How does an antibody grip a surface made mostly of charged and polar side chains? The site on this target, a tautomerase family protein from Gammaproteobacteria, is largely helical and displays glutamate, glutamine, lysine and arginine, all comfortable in water. A binder has to repay whatever hydration it strips away.

The target sequence is: MPLIQVNLLSKSPKFIQDLGDNLHQSLMKTWGIPVDDRFHIFHQKQEHELKINPVIFGVNRSKDVILLHITSTPRSRKMKLDFYQDLTERLEQNMNIRPQDIFISIIENTQEDWSFGNGKAQLLTN

The starting antibody Fv is: VH: QVQLQESGPGLVAPSQSLSITCTVSGFSLKKRFVNWVRQPPGKGLEWLGMIRTRGSTDYNSALKSRLSISKDNSKSQVFLKMNSLHTDDTARYYCARGGFNSSLYWGQGTTLTVSS VL: DIVLTQSPASLSASVGETVTITCRASGNVNTFLAWYQQKQGKSPQLLVYYASKLADGVPSRFSGSGSGTQYSLKINSLQPDDFGSYYCQHNYNDPKTFGGGTKLEIK

Modelled complex:
């Protein structure tokens, strides 16, 4: 159910596949989402299209920053903090991605804000 | 090249404390988790706990009051401490390199016997 | 705590046969399930993780499957080197419990 939009500089198809797999595993672990609940969009940008402040709160980012915009129904504070920690550790171990290059922003919405097709809000129950 | 080696006291009396050291090589404790697992003679595997890259720990709930796991990244060592030993703690004790995929590398294990 | 129940506890089979070992979880482990092989007197060795992914160097005659609470390890065309004990373990939450084990014997 979480919709995840990833903005990054262009990478190989294998990099994108590995990134998506690690992202999904992290959400399965920390948010308990089902294995089939994968909704990922990878926006591969040119350098002039991805302008992120290289330093904020003492965090130094490289050009290889990966920006995650996540839209989801509400998750607890603990679930979000666990996700940030799990994902950054996972990407560092499995892909050598620096934790400083992982930028995450979550926007919460409600069940009526989702239509998965056919003009219906499928998350609303009778 | 990845190696883990456990060393411990071998024989300990009941009510005493255990300290086992896991010495690792071929990887950094800053980048990999370490798990502790034990196996009583003729029995199955029991997970004891783990230490994460940033030093946080998780423990088997049944043993949590008696367990402590710590590490020294600079010495490439992980420490398992267990208090208030009794004969049911007799087992082979393993450390294993963990990660998000499971424990791929295991030490040879060290045997602890708790006997008066 | 999530309890893993392995079945069968022991199994006899001949070289060349296909066997299946099952692991049932008392709660959803969401595919965070691994299989280990342990030969007599040796440390465990990882076979399968994430329910179905083979560890490096593991022969393709091993396969894992399952989701939710039901998981299986299948060994096609048993070889002499495959005899020993097999354990499932989950890594979904704490404690990361093991199953009780399955002893696979020749004959």
């Amino acid at each position: 159910m979480p919709l995840i939009q990833v903005n990054l500089l262009s990478k190989s198809p294998k990099f994108i596949q590995d990134l998506g797999d690690n992202l999904h595993q992290s959400l399965m672990k920390t948010w308990g989402i089902p294995v089939d609940d994968r909704f990922h969009i990878f926006h591969q940008k040119q350098e002039h299209e991805l302008k992120i402040n290289p330093v904020i709160f003492g965090v130094n980012r490289s050009k290889d920053v990966i920006l995650l915009h996540i839209t989801s129904t509400p998750r607890s504070r603990k679930m979000k903090l666990d996700f940030y920690q799990d994902l950054t550790e996972r990407l560092e171990q499995n892909m050598n991605i620096r934790p400083q290059d992982i930028f995450i922003s979550i926007i919460e919405n409600t069940q009526e804000d989702w239509s998965f097709g056919n003009g219906k809000a499928q998350l609303l129950t009778n | 090249q990845v190696q883990l080696q456990e060393s411990g006291p071998g024989l300990v009396a009941p009510s005493q404390s255990l300290s086992i050291t896991c010495t690792v090589s071929g990887f950094s404790l800053k980048k990999r988790f370490v798990n502790w697992v034990r196996q009583p003679p003729g029995k199955g595997l029991e997970w004891l706990g783990m230490i994460r890259t940033r030093g946080s720990t998780d423990y088997n709930s049944a043993l949590k009051s008696r367990l402590s796991i710590s590490k020294d990244n600079s010495k490439s060592q992980v420490f398992l401490k267990m208090n208030s030993l009794h004969t049911d703690d007799t087992a082979r004790y393993y450390c294993a390199r963990g990660g998000f995929n499971s424990s791929l590398y295991w030490g040879q294990g060290t045997t602890l016997t708790v006997s008066s | 705590d999530i309890v893993l129940t392995q079945s069968p506890a022991s199994l006899s089979a001949s070289v060349g046969e296909t066997v299946t070992i099952t692991c049932r979880a008392s709660g959803n482990v969401n595919t965070f399930l691994a299989w280990y092989q342990q030969k007599q007197g040796k440390s465990p060795q990882l076979l399968v993780y994430y329910a179905s992914k083979l560890a490096d160097g593991v022969p393709s005659r091993f396969s894992g499957s399952g989701s939710g609470t039901q998981y299986s390890l299948k060994i096609n065309s048993l070889q002499p080197d495959d005899f020993g004990s097999y354990y499932c373990q989950h890594n979904y939450n704490d404690p990361k419990t093991f199953g009780g084990g399955t002893k696979l014997e020749i004959k």

HC and LC mark the binder's heavy and light chains, and numbering runs sequentially along each chain. Every structure here is modelled, and every verdict on binding is a prediction drawn from those models, with nothing measured. Each candidate is made from the best design so far, the template, and compared with it.

Up, down or flat: where does binding go after HC Asn101 to Asp, LC Phe32 to Leu and LC Tyr92 to Asn? Far down, by prediction. In the template, LC Phe32 lies against target Met28 and Lys29, LC Tyr92 also covers Lys29, and HC Asn101 only grazes target Asn94. The candidate has no reliable docked structure. Losing two rings around one lysine is a plausible cause, but the three replacements cannot be separated.

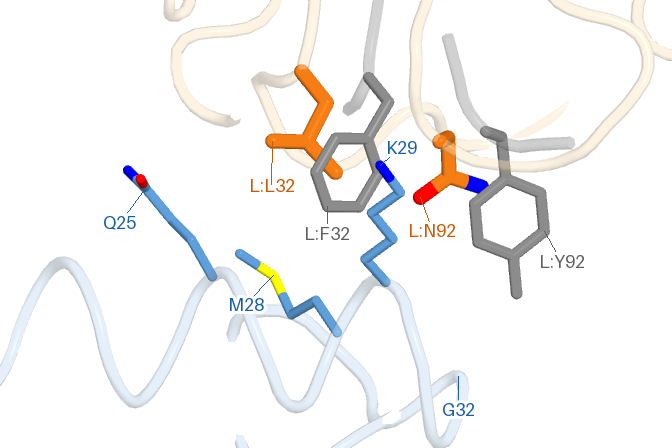
LC Phe32 to Leu and LC Tyr92 to Asn, with old side chains gray, new ones orange, and target Gln25, Met28, Lys29 and Gly32 blue. The close-ups each come from a single predicted structure, whose polar contacts are dashed; the discussion ignores those that don't recur across predictions.

Would you expect HC Lys31 to Gly, HC Phe33 to Lys and HC Arg52 to Gly to loosen the binder's hold? Yes, the predicted hold loosens greatly. Beforehand, the backbone of HC Lys31 hydrogen-bonds to target Gln93, while HC Phe33 rests on target Glu89 and HC Arg52 brushes it. A lysine near a glutamate sounds attractive, yet this combination cannot be placed with confidence, so its contacts are unknown.

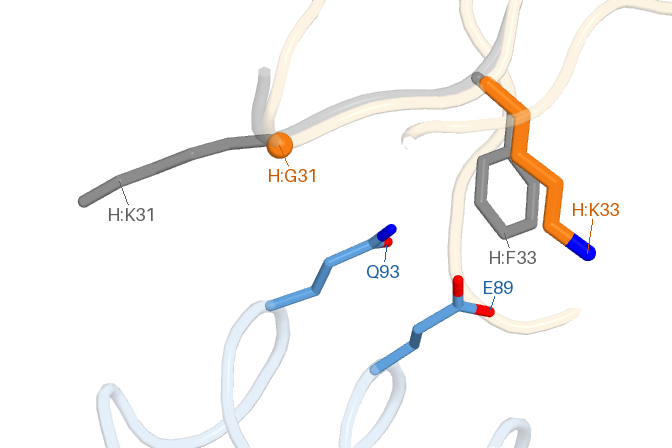
HC Phe33 to Lys and HC Lys31 to Gly, overlaid on the template's pose beside target Glu89 and Gln93.

Does pairing HC Phe100 to Met with LC Phe32 to Val improve complementarity? No, computed binding worsens sharply. The HC ring lies across target Glu89 and Arg90, and the LC ring across target Met28 and Lys29, so both sides of the site are disturbed at once. Valine may be too short to reach, though no dependable structure emerges to show it.

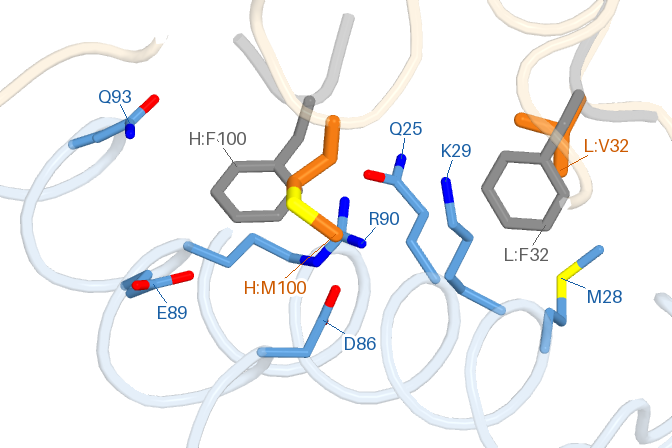
HC Phe100 to Met and LC Phe32 to Val on the template's pose, with target residues including Met28, Lys29, Glu89 and Arg90.

What are HC Arg54 to Leu, LC Asn30 to Tyr and LC Tyr50 to Phe likely to do to binding? They are predicted to diminish it greatly. In the template, HC Arg54 skims target Gln85, Thr88, Glu89 and Pro99, LC Tyr50 leans on target Gln25, and LC Asn30 hydrogen-bonds to the target backbone at Met28 and Ile33. Each replacement removes or moves a polar group, but the candidate's placement is too uncertain to say which matters.

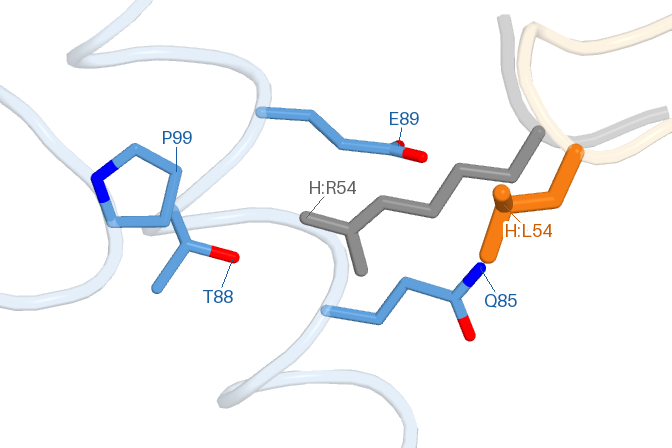
HC Arg54 to Leu, superimposed on the template's pose near target Gln85, Thr88, Glu89 and Pro99.

Would a candidate with only HC Phe33 to Leu bind more weakly than the template, or more strongly? Much more weakly, the prediction says. The ring sits against target Glu89, and with leucine no convincing complex forms. Hydrophobicity alone appears insufficient: a flat face may cover the glutamate's methylenes better than a branched chain can.

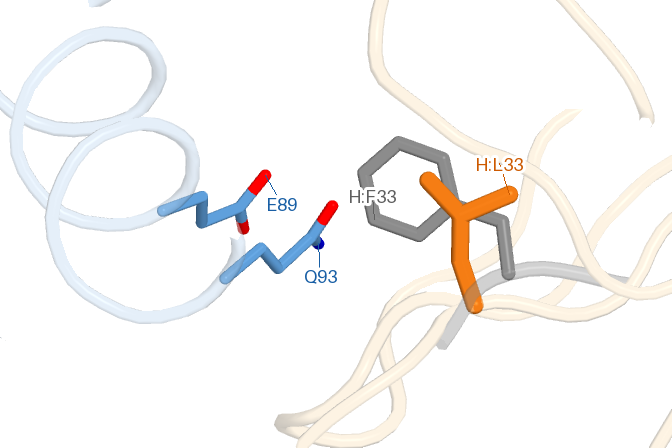
HC Phe33 to Leu beside target Glu89 and Gln93.

Does binding go up, go down or stay flat after HC Arg32 to Phe and LC Thr31 to Ile? Up, in the model, and this candidate becomes the template. HC Phe32 lies on target Gln93, as the arginine does before it. LC Ile31 settles against target Met28, which threonine hardly reaches, a natural match of nonpolar side chains. Nearby, HC Lys31 gains packing against target Gln93 and a hydrogen bond to target Asn96. The credit belongs to the pair.

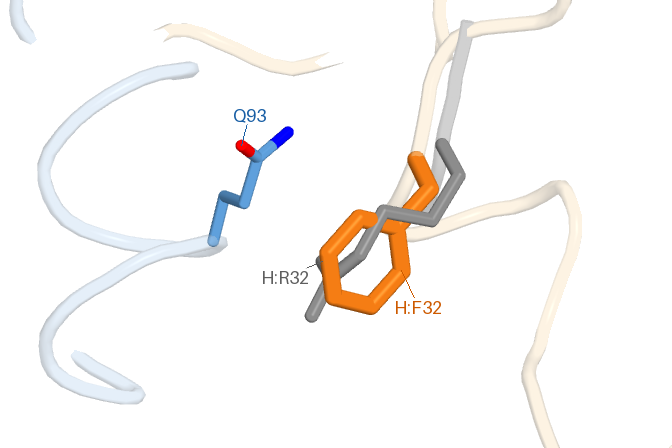
HC Arg32 to Phe beside target Gln93.

Would you expect LC Asn30 to Leu to loosen the hold? Yes, it is predicted to loosen considerably. Leucine is about the size of asparagine but lacks the amide that bonds to the backbone of target Met28 and Ile33. It merely grazes target Met28 and Gly32, and LC Tyr92 loses its seat on target Lys29. Those hydrogen bonds may therefore help position neighboring loops too.

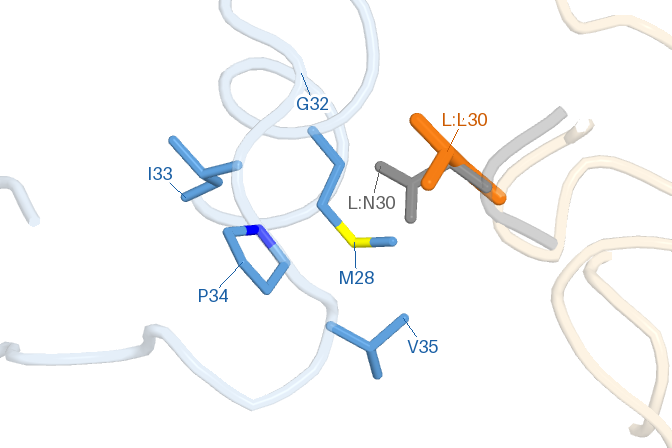
LC Asn30 to Leu among target Met28, Gly32, Ile33, Pro34 and Val35.

Do LC Phe32 to Tyr, LC Tyr50 to His and LC Tyr92 to Leu improve the fit at the interface? No, modelled binding is far worse. In this template, LC Tyr50 rests on target Gln25 and hydrogen-bonds to it and to target Arg90, while the other two rings meet target Lys29. Histidine has a shorter reach and leucine has no ring, but without a trustworthy structure these remain possible explanations.

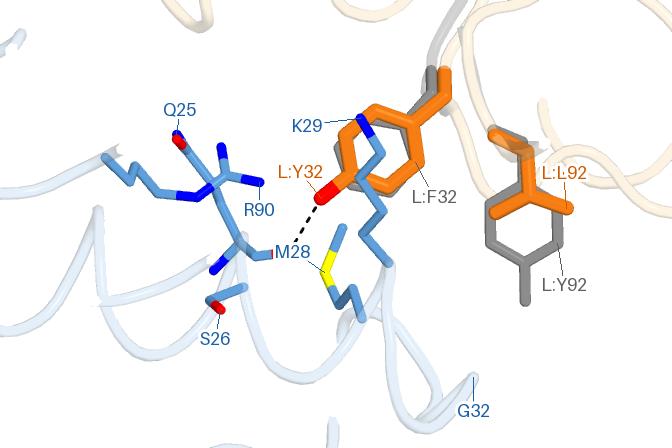
LC Phe32 to Tyr and LC Tyr92 to Leu, with target residues including Gln25, Met28, Lys29 and Arg90.

What is HC Phe32 to Leu likely to do to binding? Diminish it, according to the prediction. Leucine still lies against target Gln93, and HC Thr53 gains a hydrogen bond to target Glu89, but HC Lys31 loses its packing against Gln93. The ring may help arrange its neighbor in addition to making its own contact.

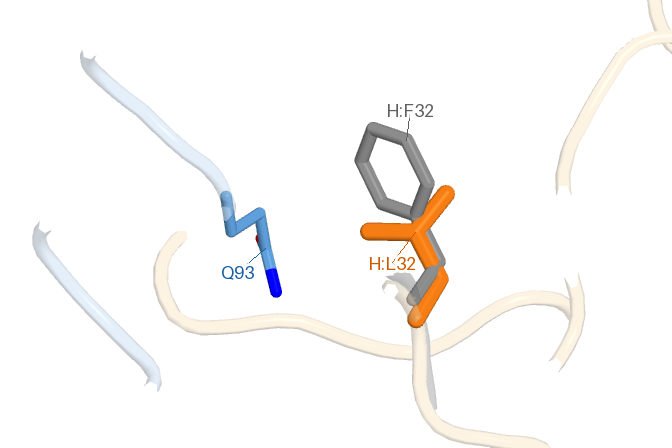
HC Phe32 to Leu beside target Gln93.

Would a candidate carrying HC Thr53 to Ser, HC Asn101 to Asp and LC Pro95 to Val bind more weakly or more strongly? More strongly, as computed, and it becomes the template. The replaced residues' own contacts do not explain this. HC Ser53 grazes target Glu89 just as threonine does, and neither HC Asp101 nor LC Val95 touches the target consistently. The benefit seems indirect: HC Arg54 now lies along target Glu89 and forms a salt bridge with target Glu92, and HC Phe100 gains packing against target Gln93.

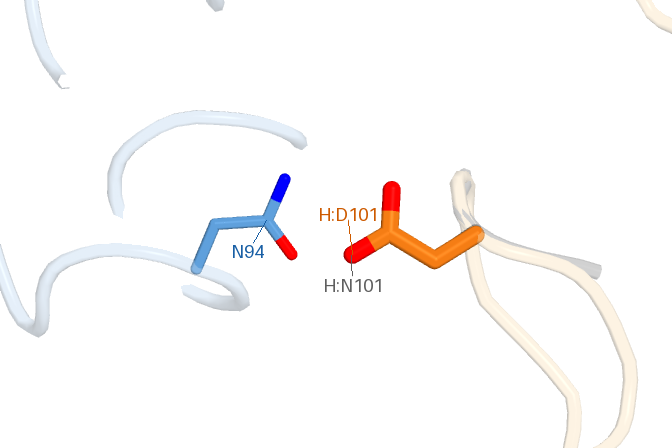
HC Asn101 to Asp near target Asn94.

Up, down or flat: how does binding respond to LC Asn30 to Leu in this new template? Down, by prediction. Here leucine does nestle against target Met28, but the hydrogen bonds to the backbone of target Met28 and Ile33 are gone. The nonpolar contact apparently cannot repay their loss.

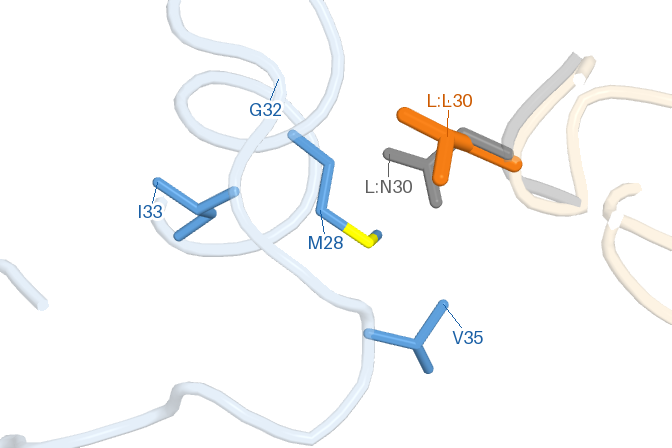
LC Asn30 to Leu with target Met28, Gly32, Ile33 and Val35.

Would you expect HC Lys31 to Arg, HC Arg52 to Gly and HC Gly99 to Asp to loosen the hold? Yes, the modelled hold is far looser. HC Arg31 hydrogen-bonds to the backbone of target Glu92 and Gln93 and leans on target Asn96, the lysine's hydrogen-bond partner. HC Gly52 gives up a faint contact with target Glu89, and HC Asp99 only brushes target Gln93 and Asn94. Meanwhile HC Phe100 loses its packing against target Glu89 and Arg90 and its backbone bond to Gln93. Replacing the adjacent glycine may distort that loop, though this is not tested alone.

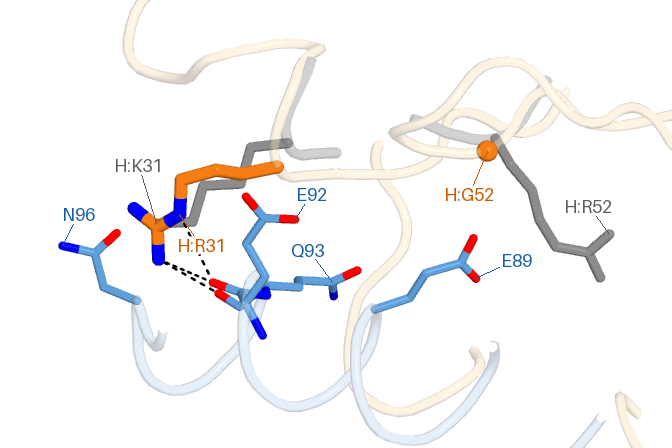
HC Lys31 to Arg and HC Arg52 to Gly with target Glu89, Glu92, Gln93 and Asn96.

Does HC Phe100 to Asn improve complementarity? Yes, predicted binding improves, and the replacement enters the template. Phenylalanine spans target Glu89, Arg90 and Gln93, with a backbone hydrogen bond to Gln93. Asparagine stays against Arg90, and its backbone bonds to target Lys29 instead. The gain comes even though HC Arg54 loses its Glu89 contact and its Glu92 salt bridge. A small polar residue may simply sit better near the target's lysine and arginine.

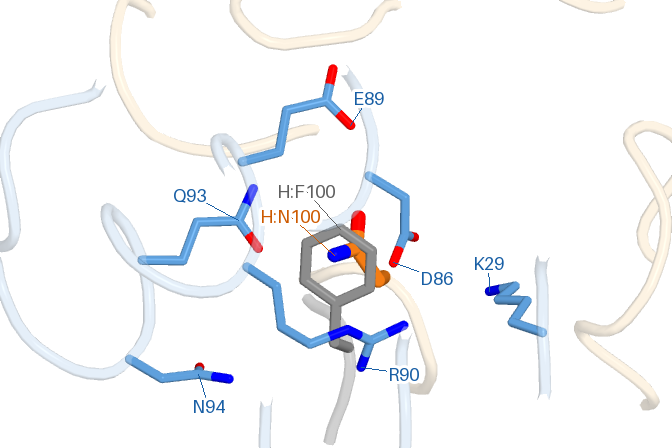
HC Phe100 to Asn, with target residues including Lys29, Glu89, Arg90 and Gln93.

Would HC Ser53 to Thr, HC Arg54 to Ser and HC Gly99 to Thr make a weaker binder or a stronger one? A far weaker one is expected. In the template, HC Arg54 hydrogen-bonds to target Gln85 and Thr88, whereas serine scarcely reaches Gln85. Both threonines make only glancing contacts, and HC Asn100 comes off target Arg90. Lost reach at HC position 54 and crowding at HC position 99 could both contribute.

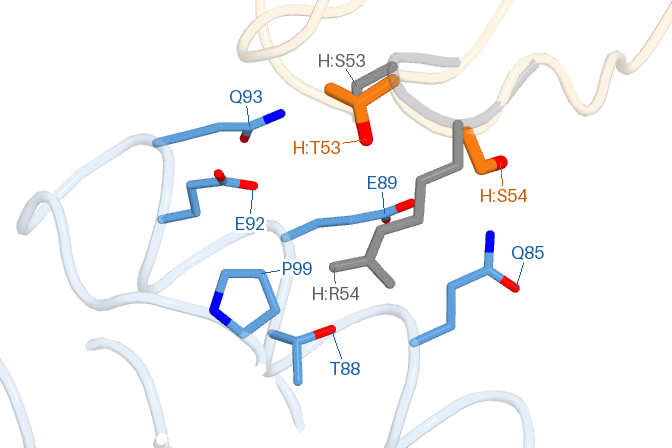
HC Arg54 to Ser and HC Ser53 to Thr, with target residues including Gln85, Thr88, Glu89 and Gln93.

Is binding up, down or flat when the current template receives LC Asn30 to Leu? Far down, in the prediction. The bonds to the backbone of target Met28 and Ile33 disappear, leucine finds no lasting contact, the binder shifts position, and LC Tyr92 leaves target Lys29. This suggests that the asparagine anchors the LC side of the interface.

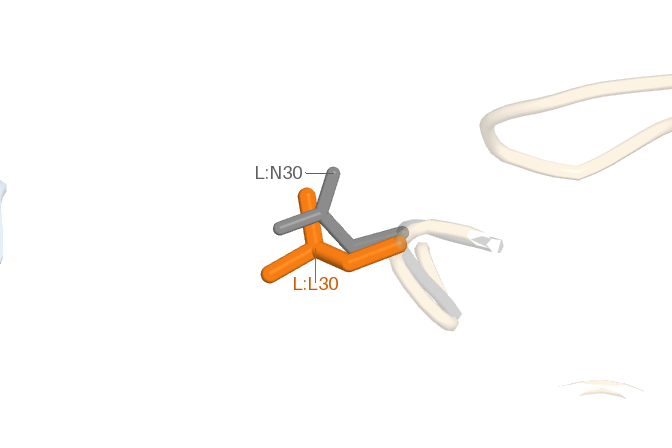
LC Asn30 to Leu, with the template overlaid on the candidate's pose and no target residue near enough to draw.

The best design overall carries HC Arg32 to Phe, HC Thr53 to Ser, HC Phe100 to Asn, HC Asn101 to Asp, LC Thr31 to Ile and LC Pro95 to Val. It is predicted to bind far better than the start, with a confidently modelled interface in which HC Asp101 forms salt bridges with target Lys29 and Arg90.

Its sequence is: VH: QVQLQESGPGLVAPSQSLSITCTVSGFSLKKFFVNWVRQPPGKGLEWLGMIRSRGSTDYNSALKSRLSISKDNSKSQVFLKMNSLHTDDTARYYCARGGNDSSLYWGQGTTLTVSS VL: DIVLTQSPASLSASVGETVTITCRASGNVNIFLAWYQQKQGKSPQLLVYYASKLADGVPSRFSGSGSGTQYSLKINSLQPDDFGSYYCQHNYNDVKTFGGGTKLEIK

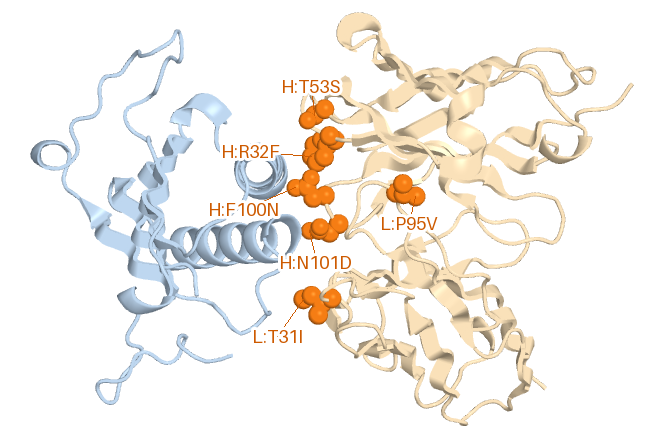
The whole final complex, with the target pale blue, the binder pale orange and the replaced side chains as orange spheres.

What, then, does this target want? Around target Gln25, Met28 and Lys29, the predictions favor an amide at LC position 30 to bond with exposed backbone, a nonpolar residue at LC position 31, and keeping the rings of LC Phe32, Tyr50 and Tyr92. Of these, only the amide is tested alone. Target Lys29 also takes hydrogen bonds from the backbones of LC Asn91 and HC Asn100, while the like charge of nearby LC Lys96 is an untested concern.

Along the target helix from Gln85 to Gln93, the predictions favor phenylalanine at HC positions 32 and 33 and asparagine at HC position 100. These are accompanied by an acid at HC position 101 and by long hydrogen-bond donors, HC Lys31 and HC Arg54. The predictions argue against leucine at LC position 30 or HC positions 32 and 33 and, less directly, against replacing HC Gly99 or cutting HC Arg52 down to glycine.